Scientist: The target is a bacterial aromatic ring hydroxylase, possibly just one domain of it. Where does our minibinder sit?

Colleague: Its first and third helices lie against a site made mostly of loops. These structures are computed, and the binding outcomes are judged from their modelled interfaces rather than measured.

Scientist: Here is the target sequence: MAPTTAAVLEALKQVYDPEIPVDVVNLGLVYDVTIEDGVVRIKMTTTSPGCPVGDYLAQEVERILGKLDGVEQVRVEFVWDPPWSPELMSAHGRKSLGWG

And the starting binder: GPPPEERVSPALLRVAKNFYRRAEENLAYLERKAREKGFEGREEVREIIREIREKLRELRRELENVSEELTNQDIKDRLIAIFRLLNALRRALQ

The two are predicted to dock like this:
Amino acid sequence: MAPTTAAVLEALKQVYDPEIPVDVVNLGLVYDVTIEDGVVRIKMTTTSPGCPVGDYLAQEVERILGKLDGVEQVRVEFVWDPPWSPELMSAHGRKSLGWG
Amino acid sequence: GPPPEERVSPALLRVAKNFYRRAEENLAYLERKAREKGFEGREEVREIIREIREKLRELRRELENVSEELTNQDIKDRLIAIFRLLNALRRALQ
């Protein structure tokens, strides 16, 4: 079983922001997923550019995706352009927070 | 006044306070970047920072003392405006 973008995104729904109780996919933090030769590259952001939040999220992404069949390496790249905004949340993320 | 169902809900208030703190953290980060780049003297940068600070101050007061006139949509609009200004500041520092 080779990893697909869909499988990676579904697995990433197990990774939550440490203070906002929404997973990184529904919170709109995942900007890009690239898969090549067993290497999964994630471009993502945080709701603020604080150092500890990024390190925590990278560790969790690596842990969760590392369990997927066919994944040999996970690389997380944090990007800050565009910066995160509440407008990036999915409908599901907004509903789960009472944002609407 | 607005209908009761449109007034600020406890759930949105909790979320808004979290996002308010995130906006403060974003501003602090961008202010440090501006200092590192020597951009503090640029009028555009100073004006955007001033506007963000003013909007954050106003939103803080509203979140601390929710009036009967304040709606969920008002709070969402204020937060979105602040994050758009943070984006503008980030672009001005590039």

What does the binder substitution N26T do?

Colleague: N26, in helix 1, hydrogen-bonds to the backbone of target T47 and rests against target P49. With threonine, predicted binding is reduced. The P49 contact survives, but the bond disappears and the pose shifts, perhaps because threonine's reach is too short.

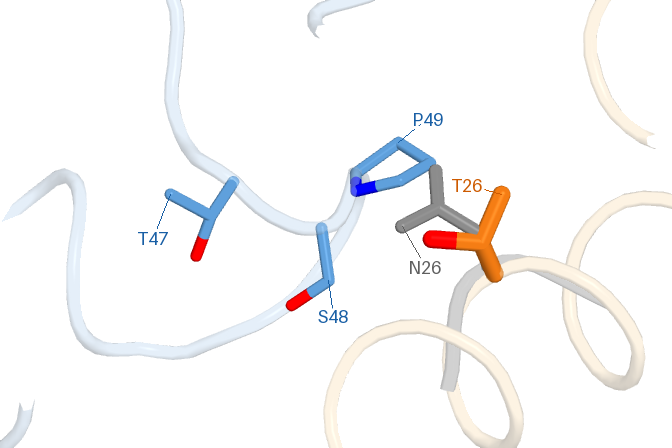
N26T beside target T47, S48 and P49, with the old side chain gray, the new one orange and target residues blue. In every panel, a dashed line is a polar contact in that particular model; only those that persist from model to model count as bonds in the text.

Scientist: What about R91F?

Colleague: R91, in helix 3, has no lasting target contact. Phenylalanine is expected to reduce affinity sharply, and no reliable pose emerges. The contacts don't explain why.

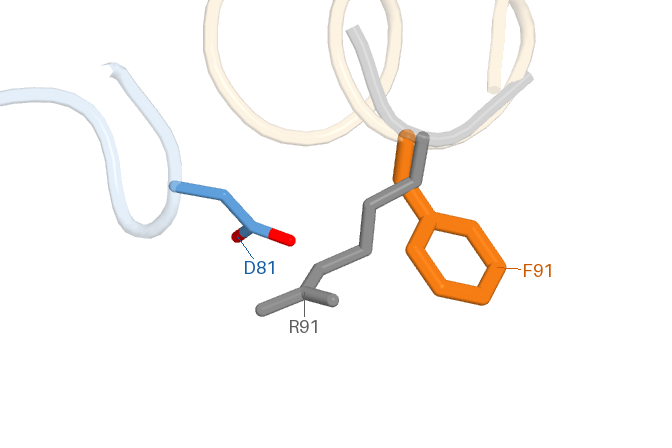
R91F near target D81, overlaid on the incumbent's pose.

Scientist: And V15W, in helix 1?

Colleague: V15 leans on target L97. Predicted binding is greatly reduced, and the variant cannot be placed with confidence. Tryptophan's large ring probably doesn't fit there.

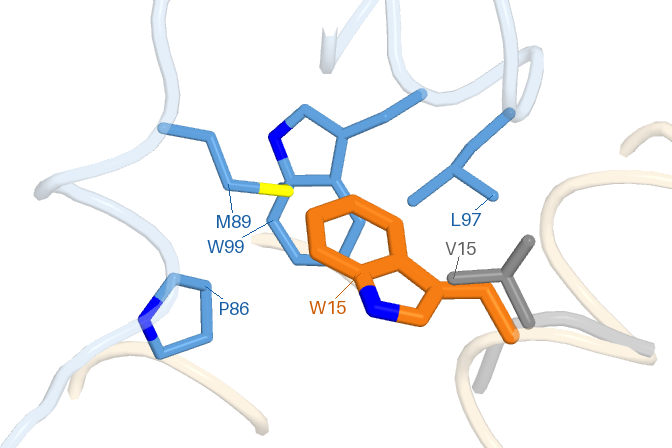
V15W near target P86, M89, L97 and W99, overlaid on the incumbent's pose.

Scientist: How does L12V fare?

Colleague: L12, a turn earlier, touches target W99. Predicted binding is essentially unchanged, so the starting design remains the incumbent. Valine still reaches W99, suggesting that a smaller hydrophobe suffices.

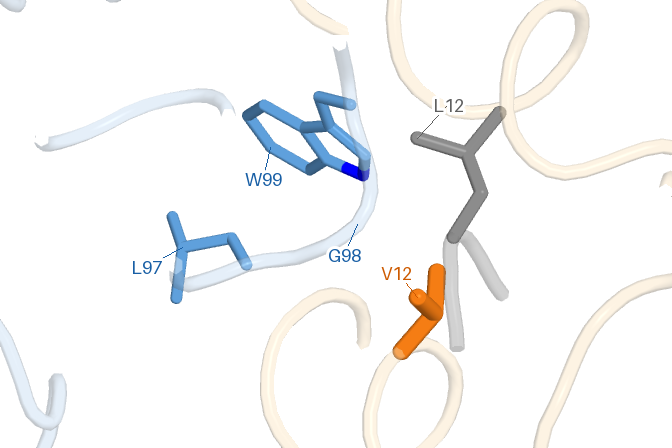
L12V beside target L97, G98 and W99.

Scientist: What happens with F19L and N87R together?

Colleague: F19 nestles among target I20, W84, P86, M89 and W99, while N87 meets target P83. The pair is expected to enhance affinity, and this variant becomes the incumbent. L19 keeps I20, W84 and W99, R87 keeps P83, and binder N72 gains a hydrogen bond to target G98's backbone, though binder K76 loses its bond to W99. Leucine may let the helix settle differently, but neither substitution can be credited alone.

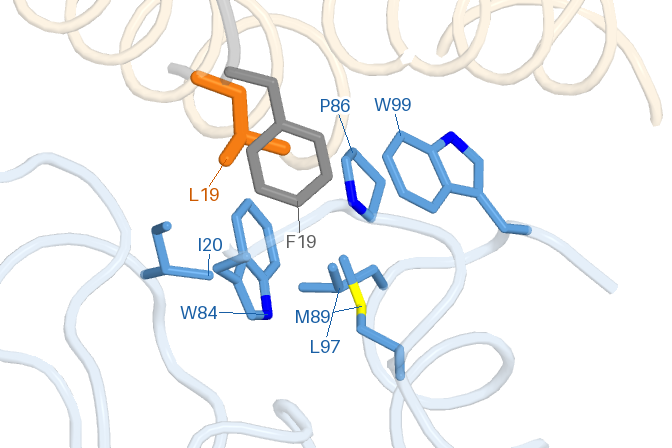
F19L among target I20, W84, P86, M89, L97 and W99.

Scientist: What does K76Y do?

Colleague: K76, in helix 3, lies against target W99 and near the like charge of target R94. Tyrosine leaves predicted binding about unchanged and isn't kept. Its ring contacts both residues, so removing the charge apparently buys little.

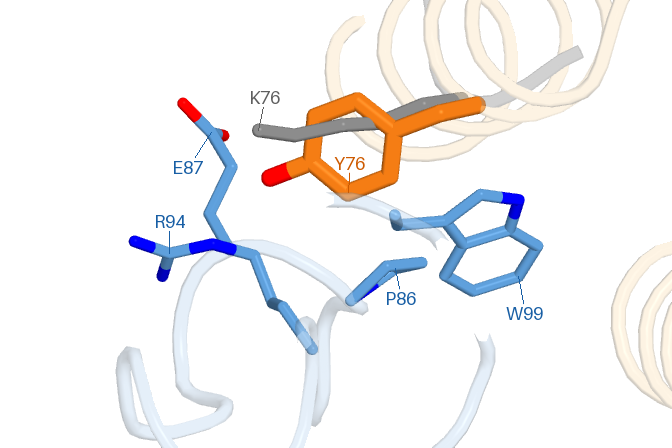
K76Y beside target P86, E87, R94 and W99.

Scientist: And K76E with L79E?

Colleague: K76 has those same neighbours, and L79 also touches target W99. Here predicted binding is reduced. E76 forms a salt bridge with target R94, but E79 leaves W99 and only grazes target P86. Putting a charge on this hydrophobic patch may cost more than the bridge returns.

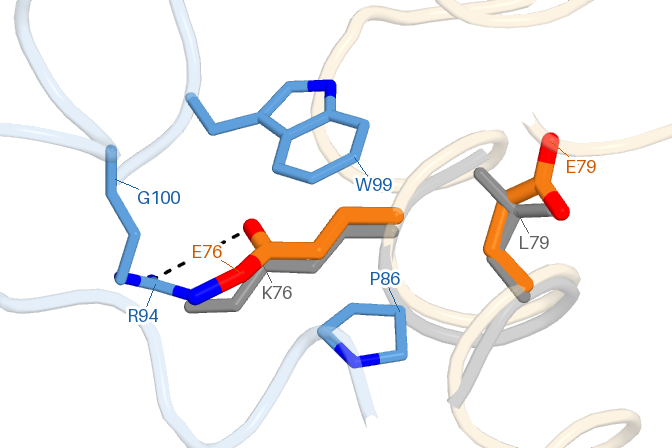
K76E and L79E near target P86, R94, W99 and G100.

Scientist: How about I80V with F83Y?

Colleague: I80 contacts target E87, and F83 lies along target W84, S85 and P86. Together the substitutions are expected to reduce affinity. Both keep their partners, while binder N26 slips off target S48. The added hydroxyl or the trimmed side chain could be responsible.

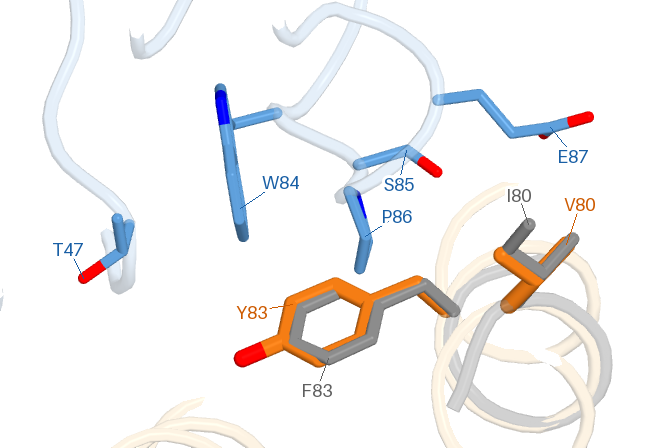
I80V and F83Y beside target T47, W84, S85, P86 and E87.

Scientist: What of L19Y with R22K?

Colleague: L19 sits against target I20, W84 and W99. R22 forms salt bridges with target D17 and E19, hydrogen-bonds to target T47 and touches target S48. Predicted binding is drastically reduced, with no trustworthy pose. Tyrosine may crowd the hydrophobic cluster, or lysine may fail to reproduce arginine's bonding geometry.

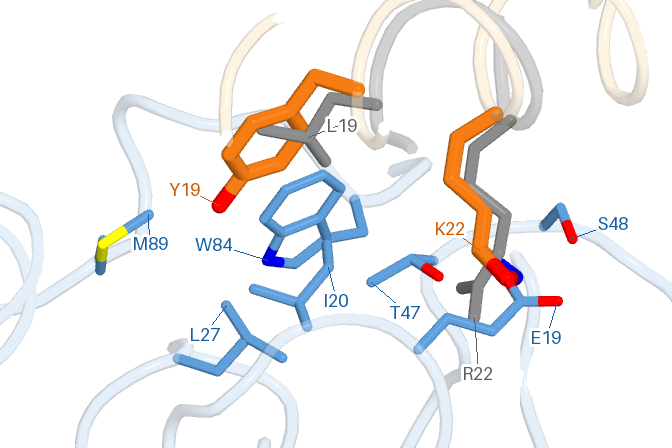
L19Y and R22K near target E19, I20, T47, S48 and W84.

Scientist: And L79Y with F83Y?

Colleague: L79 meets target W99, and F83 covers target W84 through P86. This variant's predicted binding is reduced. Y83 gains a hydrogen bond to target T47's backbone, but binder N26 loses its own. Y79 gives up W99, and binder L19 loses target I20 and W99. The larger side chains seem to disturb the existing fit.

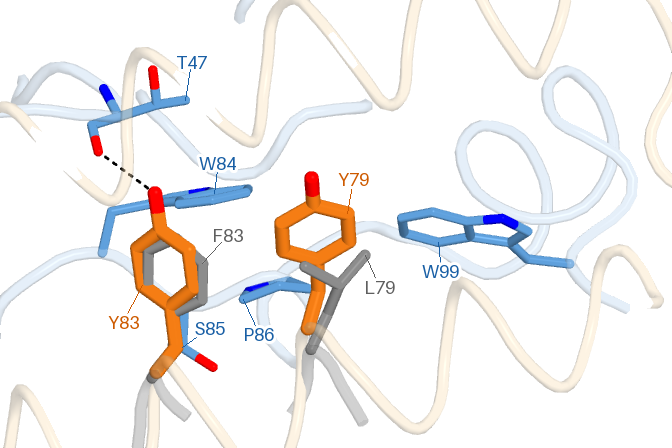
L79Y and F83Y beside target T47, W84, S85, P86 and W99.

Scientist: What about F83L by itself?

Colleague: That replaces the ring lying along target W84, S85 and P86. It is expected to reduce affinity severely, and no dependable pose is found. Leucine probably cannot supply the broad, flat surface this stretch favors.

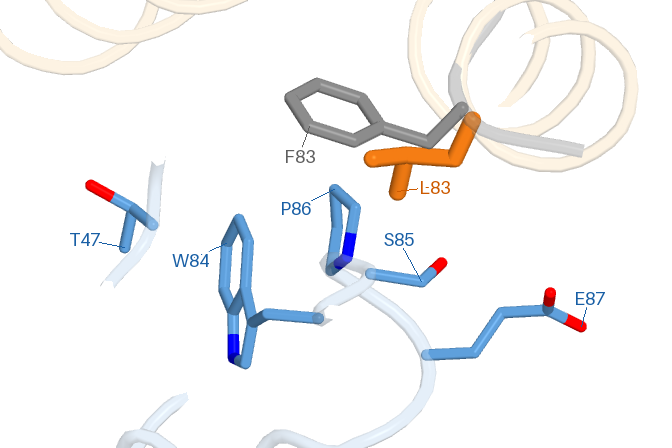
F83L near target T47, W84, S85, P86 and E87, overlaid on the incumbent's pose.

Scientist: How do I75Q and Q94H fare together?

Colleague: I75 just brushes target W99, and Q94, at the binder's tail, has no stable contact in the incumbent. Predicted binding is reduced. Neither new residue holds on to the target, so the contacts explain little. Isoleucine might help support the binder's own fold.

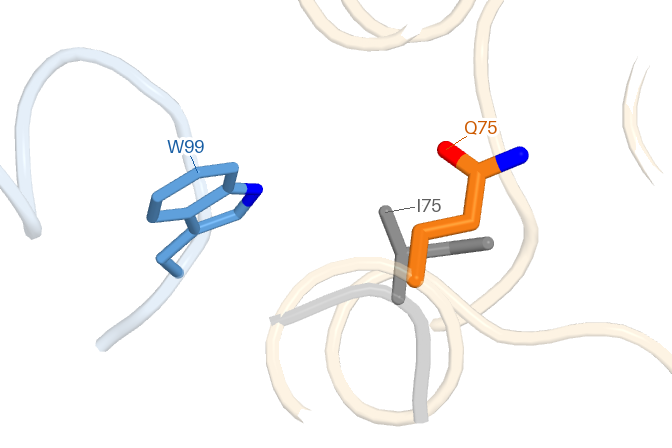
I75Q near target W99.

Scientist: And N26R?

Colleague: In the incumbent, N26 bonds to target T47's backbone and touches target S48. Arginine is expected to reduce affinity. It bonds to the backbones of T47 and target W84, but binder V15, R22 and N72 lose contacts. So the T47 bond alone isn't enough, and asparagine's size probably matters too.

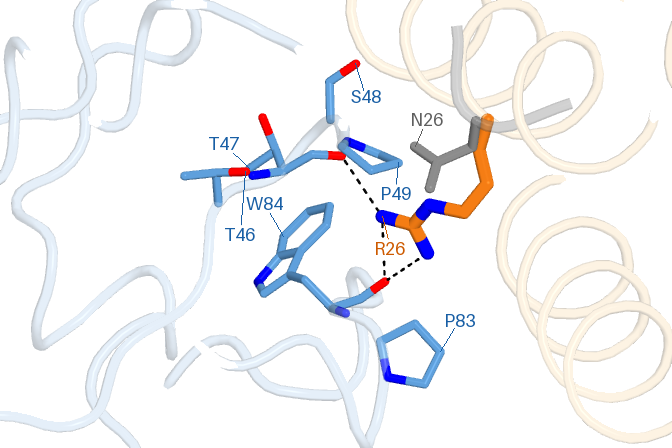
N26R beside target T47, S48, P49, P83 and W84.

Scientist: What does R22H do?

Colleague: R22 pairs with the charges of target D17 and E19 and also engages target T47 and S48. With histidine, predicted binding is improved, giving a new incumbent. The salt bridges go, but H22 hydrogen-bonds to E19 and T47 and fits against both, as well as S48. A compact polar ring may suit the space between these loops better than a long, flexible cation.

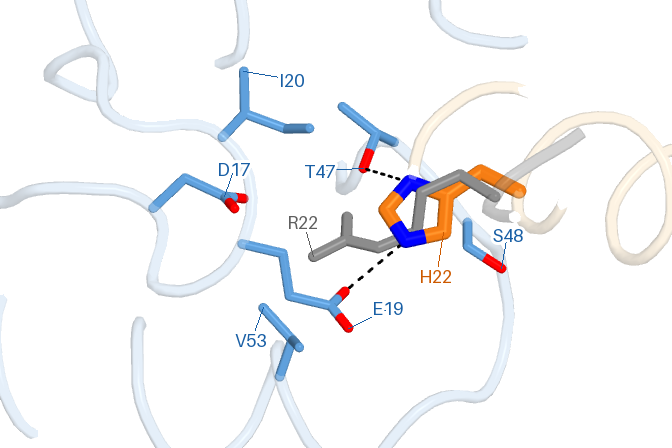
R22H among target D17, E19, I20, T47 and S48.

Scientist: And R21M with E25A?

Colleague: R21 makes a salt bridge with target E19, and E25 hydrogen-bonds to target S48. The result is greatly reduced predicted binding. M21 has no persistent contact, and A25 only skims S48 and target P49. These polar links probably secure helix 1, though their separate shares are unknown.

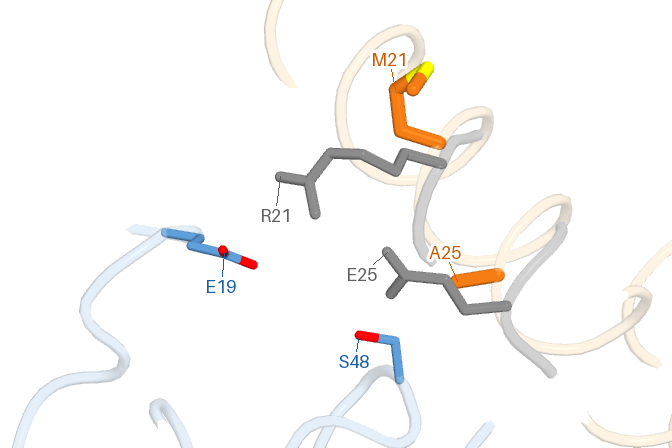
R21M and E25A near target E19 and S48.

Scientist: How does R90N fare?

Colleague: R90, late in helix 3, forms a salt bridge with target D81 and touches target P83. Asparagine is expected to enhance affinity and is carried forward. It hydrogen-bonds to D81 and keeps P83, while binder I80 regains target W99. The shorter side chain may seat the helix more comfortably.

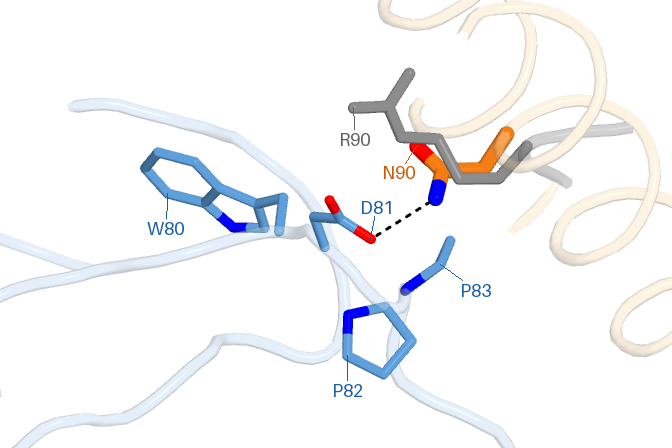
R90N beside target W80, D81, P82 and P83.

Scientist: What about A11L with N26E?

Colleague: A11 makes only glancing contact with target L97. N26 bonds to target T47's backbone and meets target P49. Predicted binding is strongly reduced. L11 reaches target P21, but E26 loses the backbone bond, and binder H22 and Y29 shed contacts. Glutamate is longer than asparagine and cannot donate a hydrogen bond when charged, though leucine may share the blame.

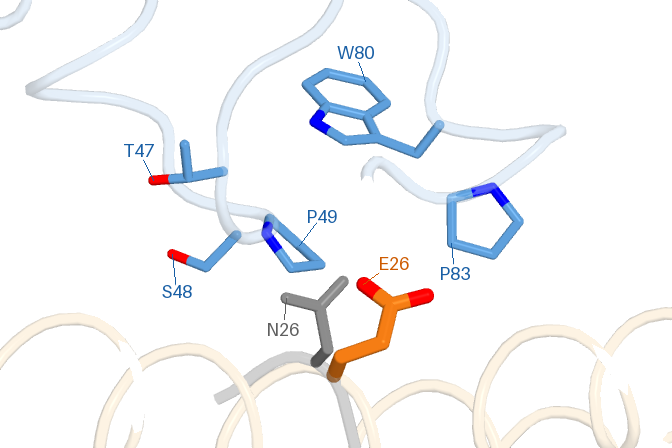
N26E beside target T47, S48, P49, W80 and P83.

Scientist: And E51K with K76F?

Colleague: E51, in helix 2, makes no regular target contact. K76 now touches target W99 and bonds to its backbone. Predicted binding is about unchanged, so the incumbent stays. K51 remains unengaged, while F76 trades the bond for contact with target P86 and R94 and keeps W99. That exchange appears roughly even.

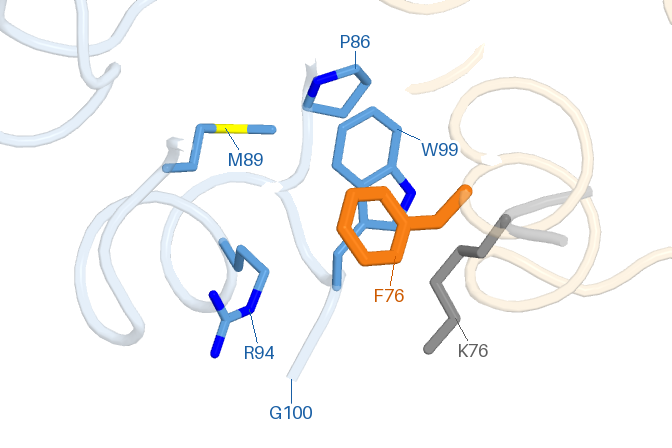
K76F among target P86, M89, R94, W99 and G100.

Scientist: Which design is best overall?

Colleague: The one carrying F19L, R22H, N87R and R90N. Its modelled interface is confident, and predicted binding is greatly improved over the start.

Its sequence is: GPPPEERVSPALLRVAKNLYRHAEENLAYLERKAREKGFEGREEVREIIREIREKLRELRRELENVSEELTNQDIKDRLIAIFRLLRALNRALQ

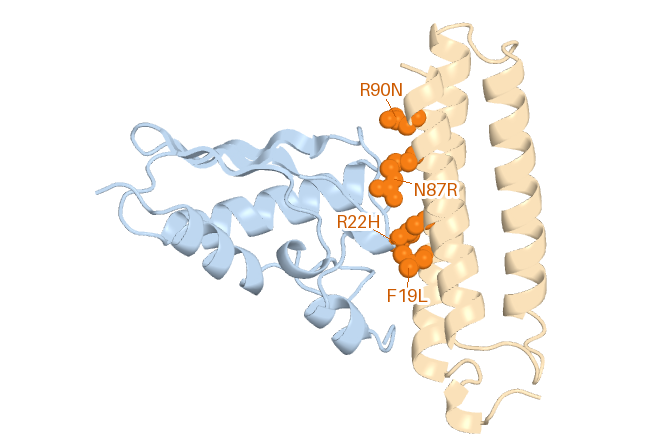
The final complex, with the target pale blue, the binder pale orange and side chains that differ from the start as orange spheres.

Scientist: So what does this target want from a binder?

Colleague: The predictions favor modest hydrophobes at binder positions 12, 15, 19, 79 and 80, around target W84, L97 and W99, with phenylalanine at 83 along target W84 through P86. Position 76 accepts lysine or an aromatic ring.

Against the loops, they favor well-sized polar groups: R21 and H22 for target E19, H22 and N26 for target T47, E25 for target S48, and N90 for target D81. At positions 22 and 90, compact hydrogen-bonding residues outdo arginine despite its salt bridges.

They disfavor tryptophan at 15, leucine at 83, phenylalanine at 91, and threonine or arginine at 26. From paired substitutions, and so less certainly, they also argue against glutamate at 26 or 79, tyrosine at 19, 79 or 83, and stripping the polar groups from 21 and 25.